# Side-chain changes in a minibinder for a GyrI-like protein

A binder for this GyrI-like domain-containing protein from unclassified Oceanotoga faces a mixed surface. Exposed strand backbone needs hydrogen-bond partners, aromatic patches need nonpolar cover, and the charged side chains around them are costly to bury. All structures and outcomes here are computed, and none has been measured.

Target sequence: MNMSPKFVRLESFNVLGFRYFGKNENNEISDLWTKFHLEIKKYKEFINKDKIGLCSKANINGDFEYICGIILNEEEKIDLKNMVSKKVISNDYIVFKHVGKVEKLDKTYEEIKKWFINSKVNFDDDYDFEYYGKGYKNDEDDSVIYIYYPIKNEDVLD

Starting 66-residue minibinder: MPDLDPLDREVLERLGVVEAFDLETYERRRRAYNRRNGLPEDYPFTEEILRRYFDPGGRDRRRAAA

Each variant is built from the best design so far and compared with it. Residues belong to the binder unless marked as the target's.

## The central strand and its flanking helices

Predicted binding by the D22L/R52I variant falls far behind that of the starting design. Loop residue D22 only grazes target F7, while R52, in helix 3, pairs with target D125 near the like charge of target K57. Isoleucine cannot keep that salt bridge, but the variant's placement is too uncertain to establish a cause.

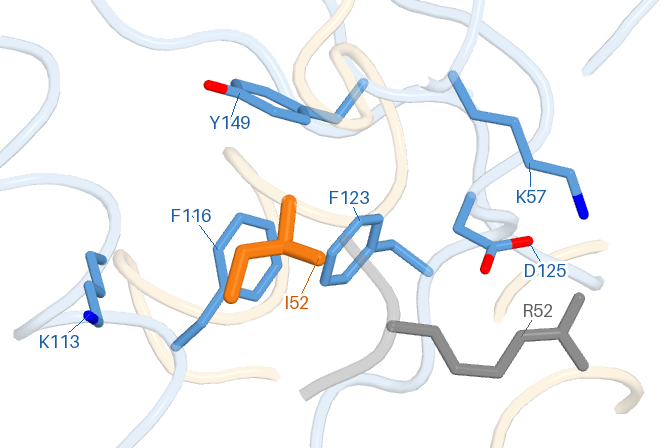
R52I overlaid on the earlier pose near target K57 and D125, with the old side chain gray, the new one orange and target residues blue. In every panel, a dashed line is a polar contact in that particular model; only those that persist from model to model count as bonds in the text.

E19V/Y26H is predicted to weaken binding, again without a reliable pose. Strand residue E19 bonds to target R9 through its backbone, which valine could also do. Y26, in helix 2, covers target F7, V121 and I151 and bonds to the backbone of target N122, a role that the smaller histidine may fill poorly.

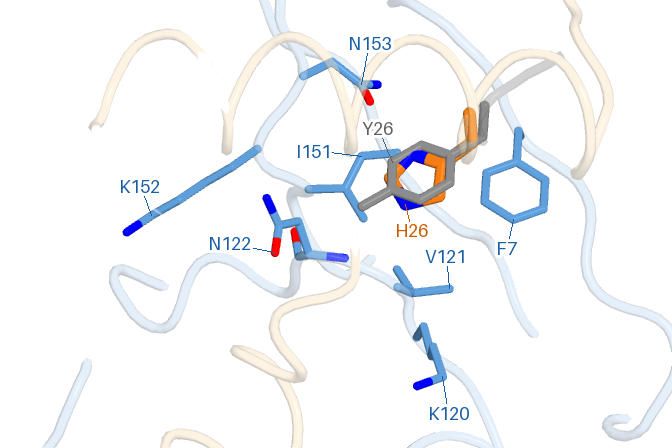
Y26H beside target F7, V121, N122 and I151.

For G16Q/R29D, computed affinity declines sharply and the pose is unresolved. G16, in the loop before the strand, shares a backbone hydrogen bond with target E11 and may need glycine's flexibility. In helix 2, R29D would relieve repulsion from target R9 but put an acid near target E154 and D155.

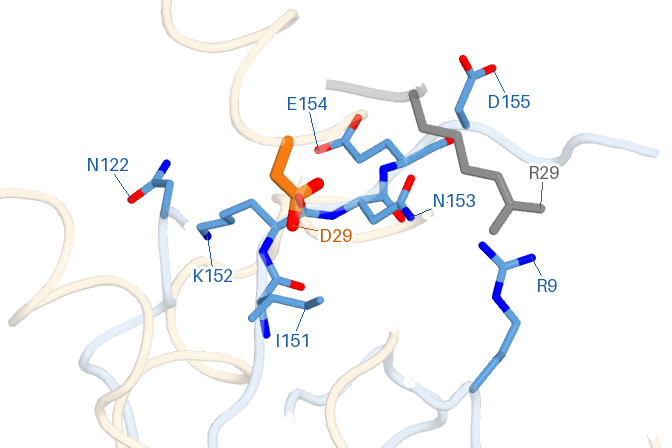
R29D overlaid on the earlier pose near target R9, E154 and D155.

## Helix 1 and the loops

The V11E/P44V variant is expected to bind more strongly, and it becomes the best design so far. In helix 1, V11 rests against target Y131 and Y146. Glutamate keeps these contacts and adds hydrogen bonds to the backbone of target K134 and G135, plausibly outweighing repulsion from target D50. Loop residue V44 retains proline's contact with target N122 and also reaches target K120. Either mutation could account for the gain.

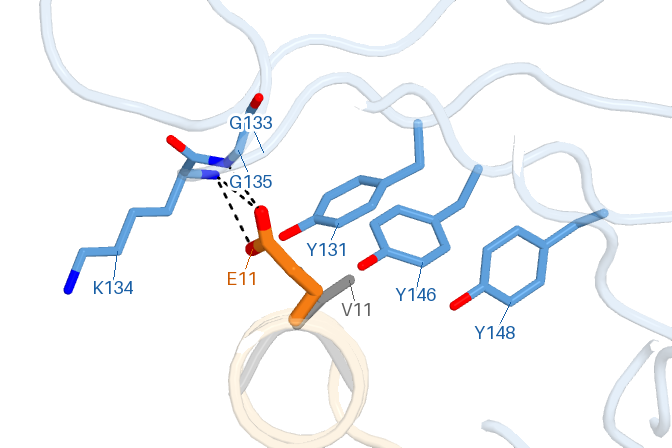
V11E among target Y131, K134, G135 and Y146.

Modelled binding by Y53F/R59L resembles that of the best design so far, so neither mutation is kept. In helix 3, F53 still lies against target F123 and D125 and gains target Y149, but lacks the hydroxyl that bonded to target D128. Loop residue L59 gives up arginine's salt bridge to that aspartate and its bond to target S56. These polar links appear dispensable here.

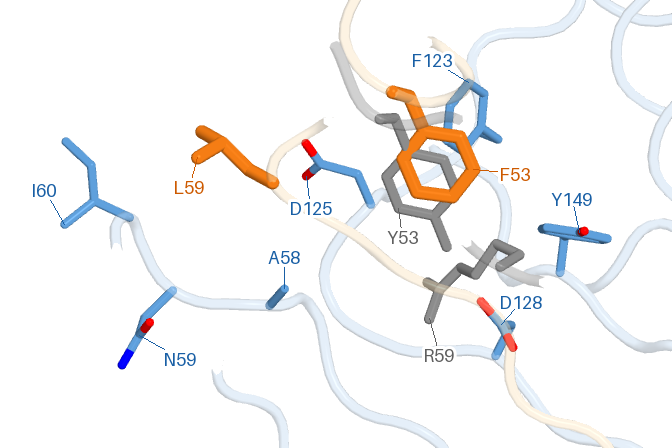
Y53F and R59L near target A58, F123, D128 and Y149.

The predicted effect of E19K/A66D is to weaken binding. K19 preserves the backbone bond to target R9, although it brings a positive charge near that arginine. The terminal A66 nestles among target W33, Y132 and Y136, whereas aspartate touches only target N138, suggesting that the aromatic patch disfavors a charge.

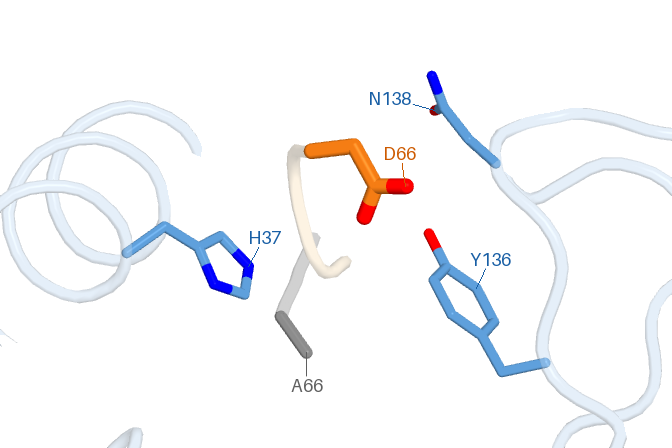
A66D near target H37, Y136 and N138, with the old binder overlaid on the new pose.

For D8L/E11V/V44P, predicted affinity drops steeply, and no dependable pose emerges. The variant reverses both adopted mutations and removes the helix 1 aspartate that bonds to target K97 and Y146. Losing the polar side chains at 8 and 11 together may leave this helix poorly anchored.

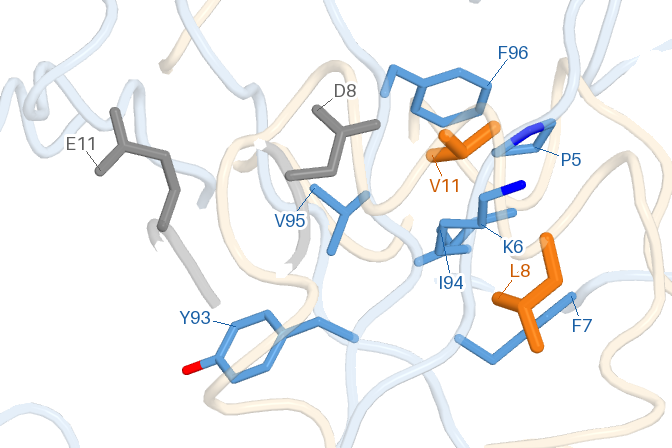
E11V and D8L overlaid on the earlier pose, with target K6, F7 and V95.

The E11F/E19W variant is expected to bind far less strongly. F11 touches only target Y148, abandoning glutamate's contacts with target Y131 and Y146 and its bonds to the neighboring loop. W19 keeps its backbone pairing and leans against target R9, so position 11 is the likelier source of the loss.

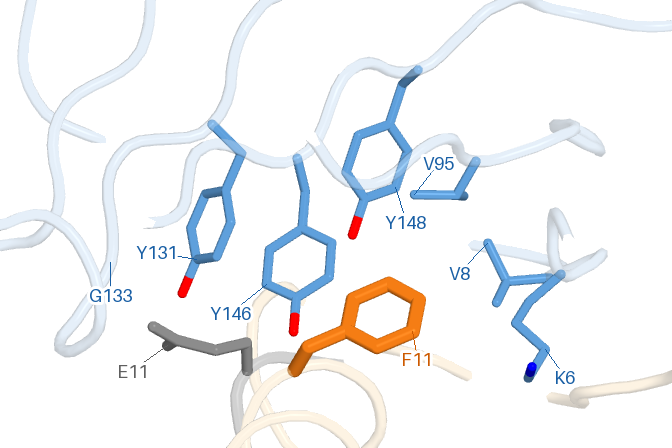
E11F near target Y131, G133, Y146 and Y148.

## Side chains along the strand and helices

Computed binding by V18Y/Y26W trails that of the best design so far by a wide margin. On the strand, Y18 keeps valine's contacts with target R9 and E11 and adds target L10. W26 covers the same surface as tyrosine but loses the bond to the target N122 backbone. That loss, or the bulk of either ring, may be responsible.

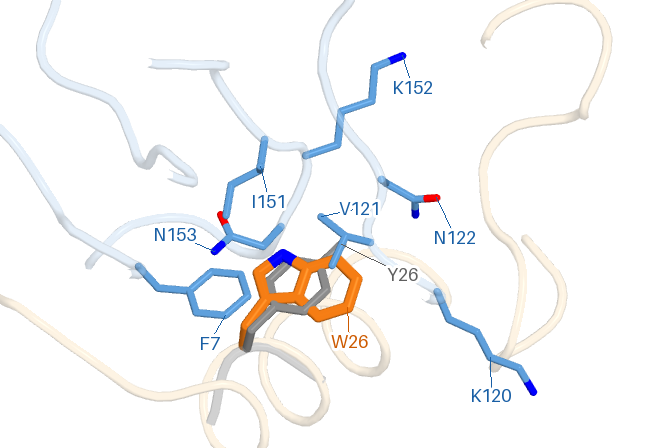
Y26W beside target F7, V121, N122 and I151.

F45Y/A66V leaves predicted binding about as it is and is not adopted. Loop residue 45 keeps its backbone bond to target N122 while trading contact with target F123 for target K152. V66 stays in the aromatic patch and also reaches target H37, consistent with room for a small nonpolar side chain.

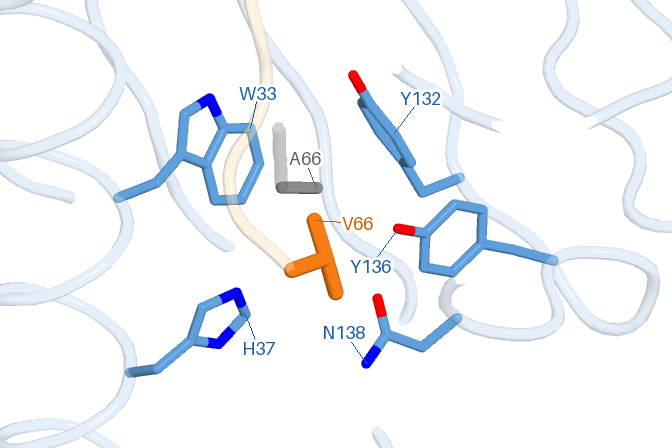
A66V among target W33, H37, Y132 and Y136.

For R29N/F54W, modelled affinity holds steady, and the pair is set aside. N29 removes the repulsion with target R9 and hydrogen-bonds to target N153 and D155. In helix 3, W54 keeps phenylalanine's contacts with target K113, F116 and Y149, exchanging target I112 for F123. Contacts lost elsewhere may offset any gain.

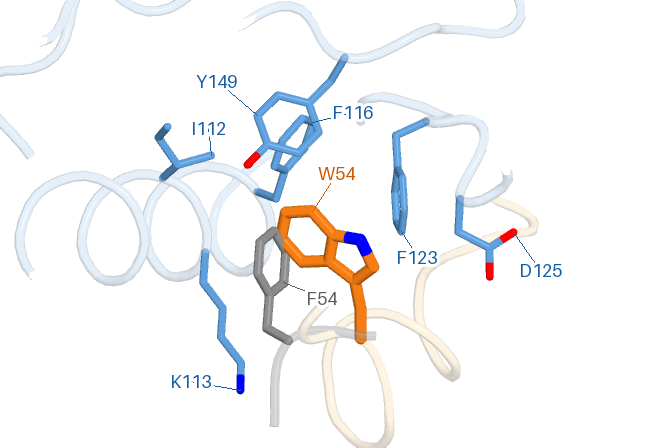
F54W near target I112, K113, F116, F123 and Y149.

The E10S/L15V/A64R variant is expected to bind about as strongly and is not carried forward. In helix 1, S10 loses the salt bridge to target K134, and the shorter V15 retains target L10 and Y131 but withdraws from target I71, F129 and Y148. Tail residue 64 touches the target only lightly in either form. The contacts do not explain why these losses cost so little.

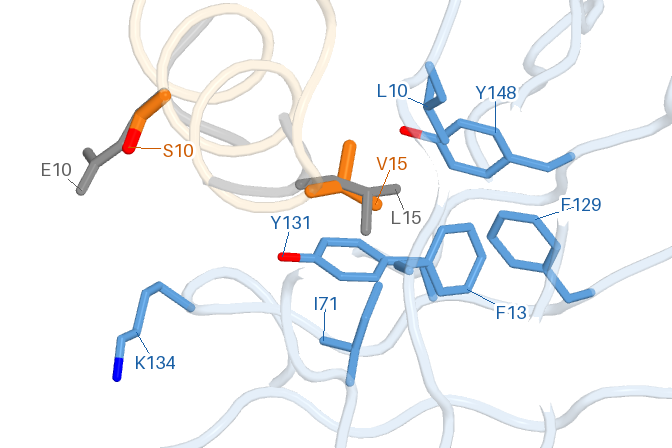
L15V and E10S near target L10, I71, Y131, K134 and Y148.

Predicted binding by V17S/Y33R trails that of the best design so far. Just before the strand, S17 gains a backbone bond to target R9 but gives up valine's nonpolar contact with target V8 and L10. In helix 2, Y33 lies along target K152, N153 and E154, while arginine keeps the first and forms a salt bridge with the last. The new polar bonds apparently do not repay the lost packing.

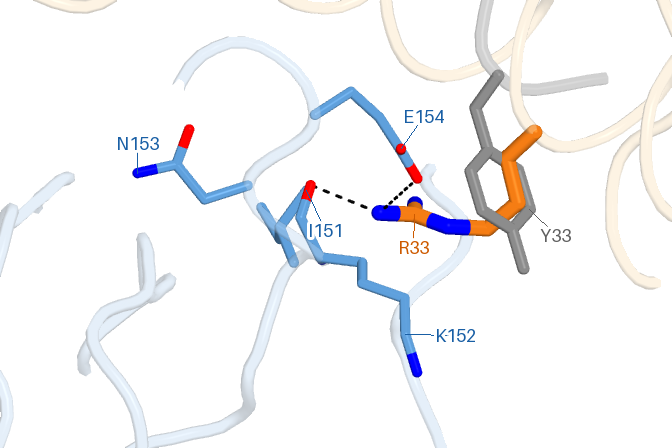
Y33R near target K152, N153 and E154, with the old binder overlaid on the new pose.

R14E/V44F weakens binding in the prediction. In helix 1, the charge reversal turns a salt bridge with target D50 into repulsion, a plausible penalty. F44 keeps valine's contact with target K120 but loses target N122.

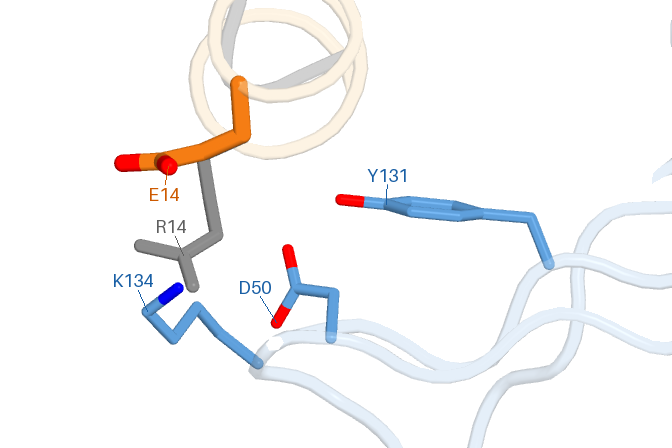
R14E near target D50, Y131 and K134.

For R14K/V17A, computed affinity declines. Lysine preserves the salt bridge to target D50, whereas A17 loses target V8 and only skims target L10. Together with the serine result, this suggests that position 17 needs nonpolar bulk, though neither change is tested alone.

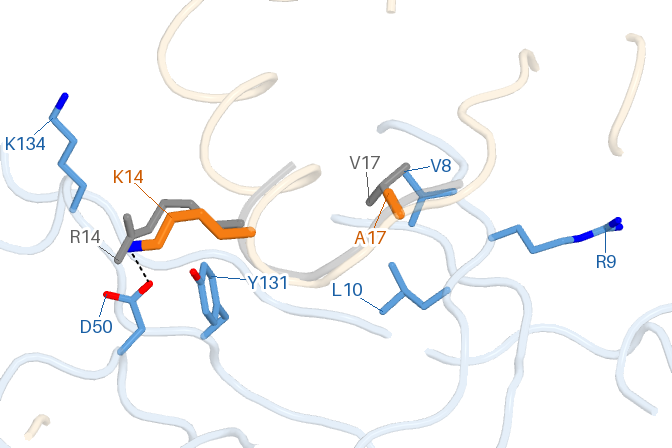
R14K and V17A near target V8, L10 and D50.

## Helix 1 and the approach to helix 3

The D8L/V18I/A64S variant is expected to bind more strongly and becomes the best design so far. L8 trades the polar bonds of aspartate for packing against target K6 and Y146, and D5 takes over the hydrogen bond to that tyrosine. I18 extends valine's reach to target L10, while S64 remains peripheral. E11 now bonds to target Y148 instead of the loop backbone. D8L also appears in an earlier, much poorer variant, so its value may depend on its neighbors.

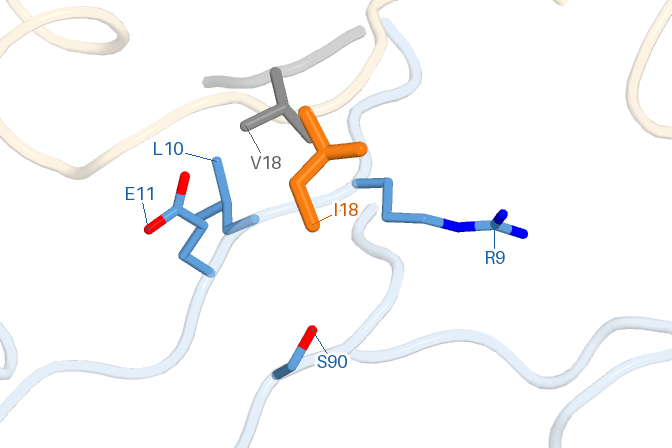
V18I beside target R9, L10 and E11.

Modelled binding by E10R/E11Y falls behind that of the best design so far. E10 only brushes target K134, and R10 makes no lasting contact. Y11 stays against target Y131 and Y146 and bonds to the backbone of target G133, but loses target Y148. As with phenylalanine, a ring may suit this position less well than glutamate.

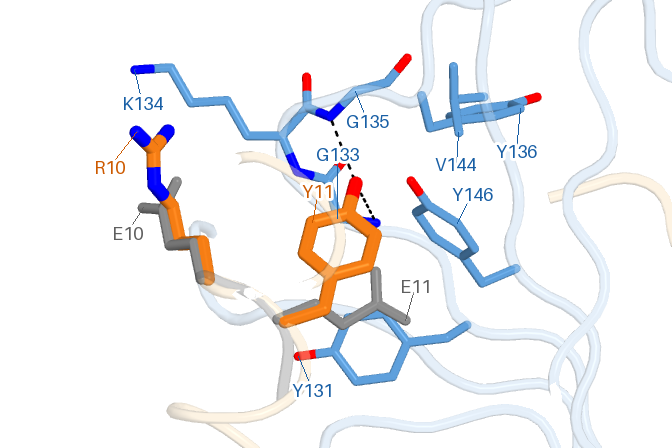
E11Y and E10R near target Y131, G133, K134 and Y146.

F45L/L50V is predicted to strengthen binding, and both mutations are kept. L45 retains the backbone bond to target N122, while its side chain moves from target N122 and K152 to target F123 and D125. In helix 3, V50 keeps target F123 and exchanges target F116 for I117. The smaller side chains may seat this region better, helping Y33 in helix 2 reach target K152 and N153.

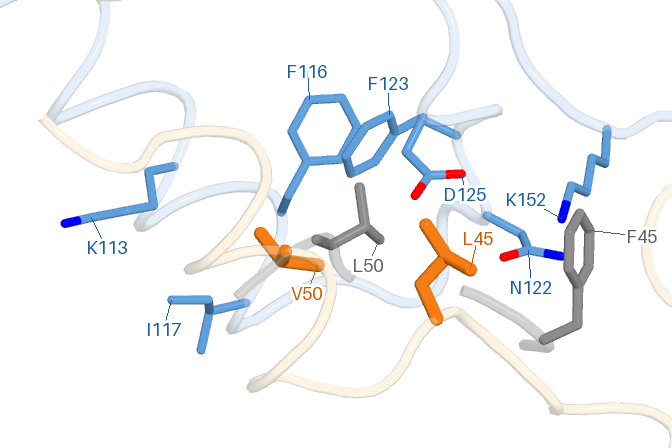
F45L and L50V near target F116, I117, F123 and D125, with the old binder overlaid on the new pose.

## The complete interface

This last variant is the best overall, carrying D8L/V11E/V18I/P44V/F45L/L50V/A64S. Its interface is modelled with confidence, and its predicted binding is far stronger than that of the starting design.

Final sequence: MPDLDPLLREELERLGVIEAFDLETYERRRRAYNRRNGLPEDYVLTEEIVRRYFDPGGRDRRRSAA

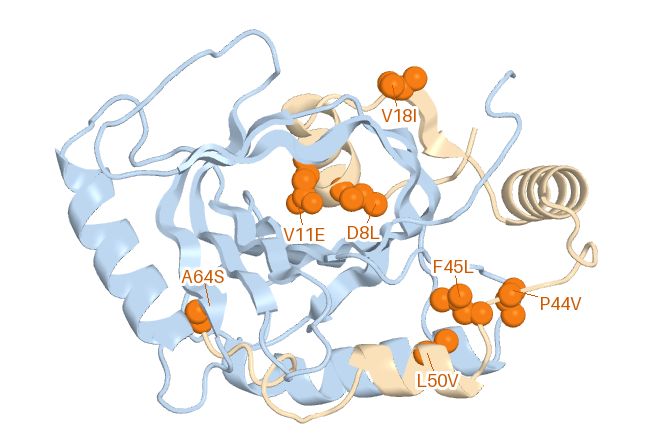
The final complex, with the target pale blue, the binder pale orange and side chains that differ from the start as orange spheres.

Because mutations are tested in groups, individual preferences remain inferences. The predictions favor backbone pairing of residues 16 to 21 with target F7, R9 and E11, supported by branched nonpolar side chains at 17 and 18. In helix 1, they favor glutamate at 11 among the target tyrosines, leucine at 8 alongside it, and a positive charge at 14 facing target D50. Helix 2 fares best with tyrosines at 26 and 33. Around target F116, I117 and F123, the preference is for compact aliphatic residues at 45 and 50 and an aromatic ring at 54, while the aromatic patch at target W33 accepts a small nonpolar residue at 66.

The predictions argue against rings at 11 and 18, a smaller side chain at 17, replacing G16 or Y26, and acids at 14 or 66.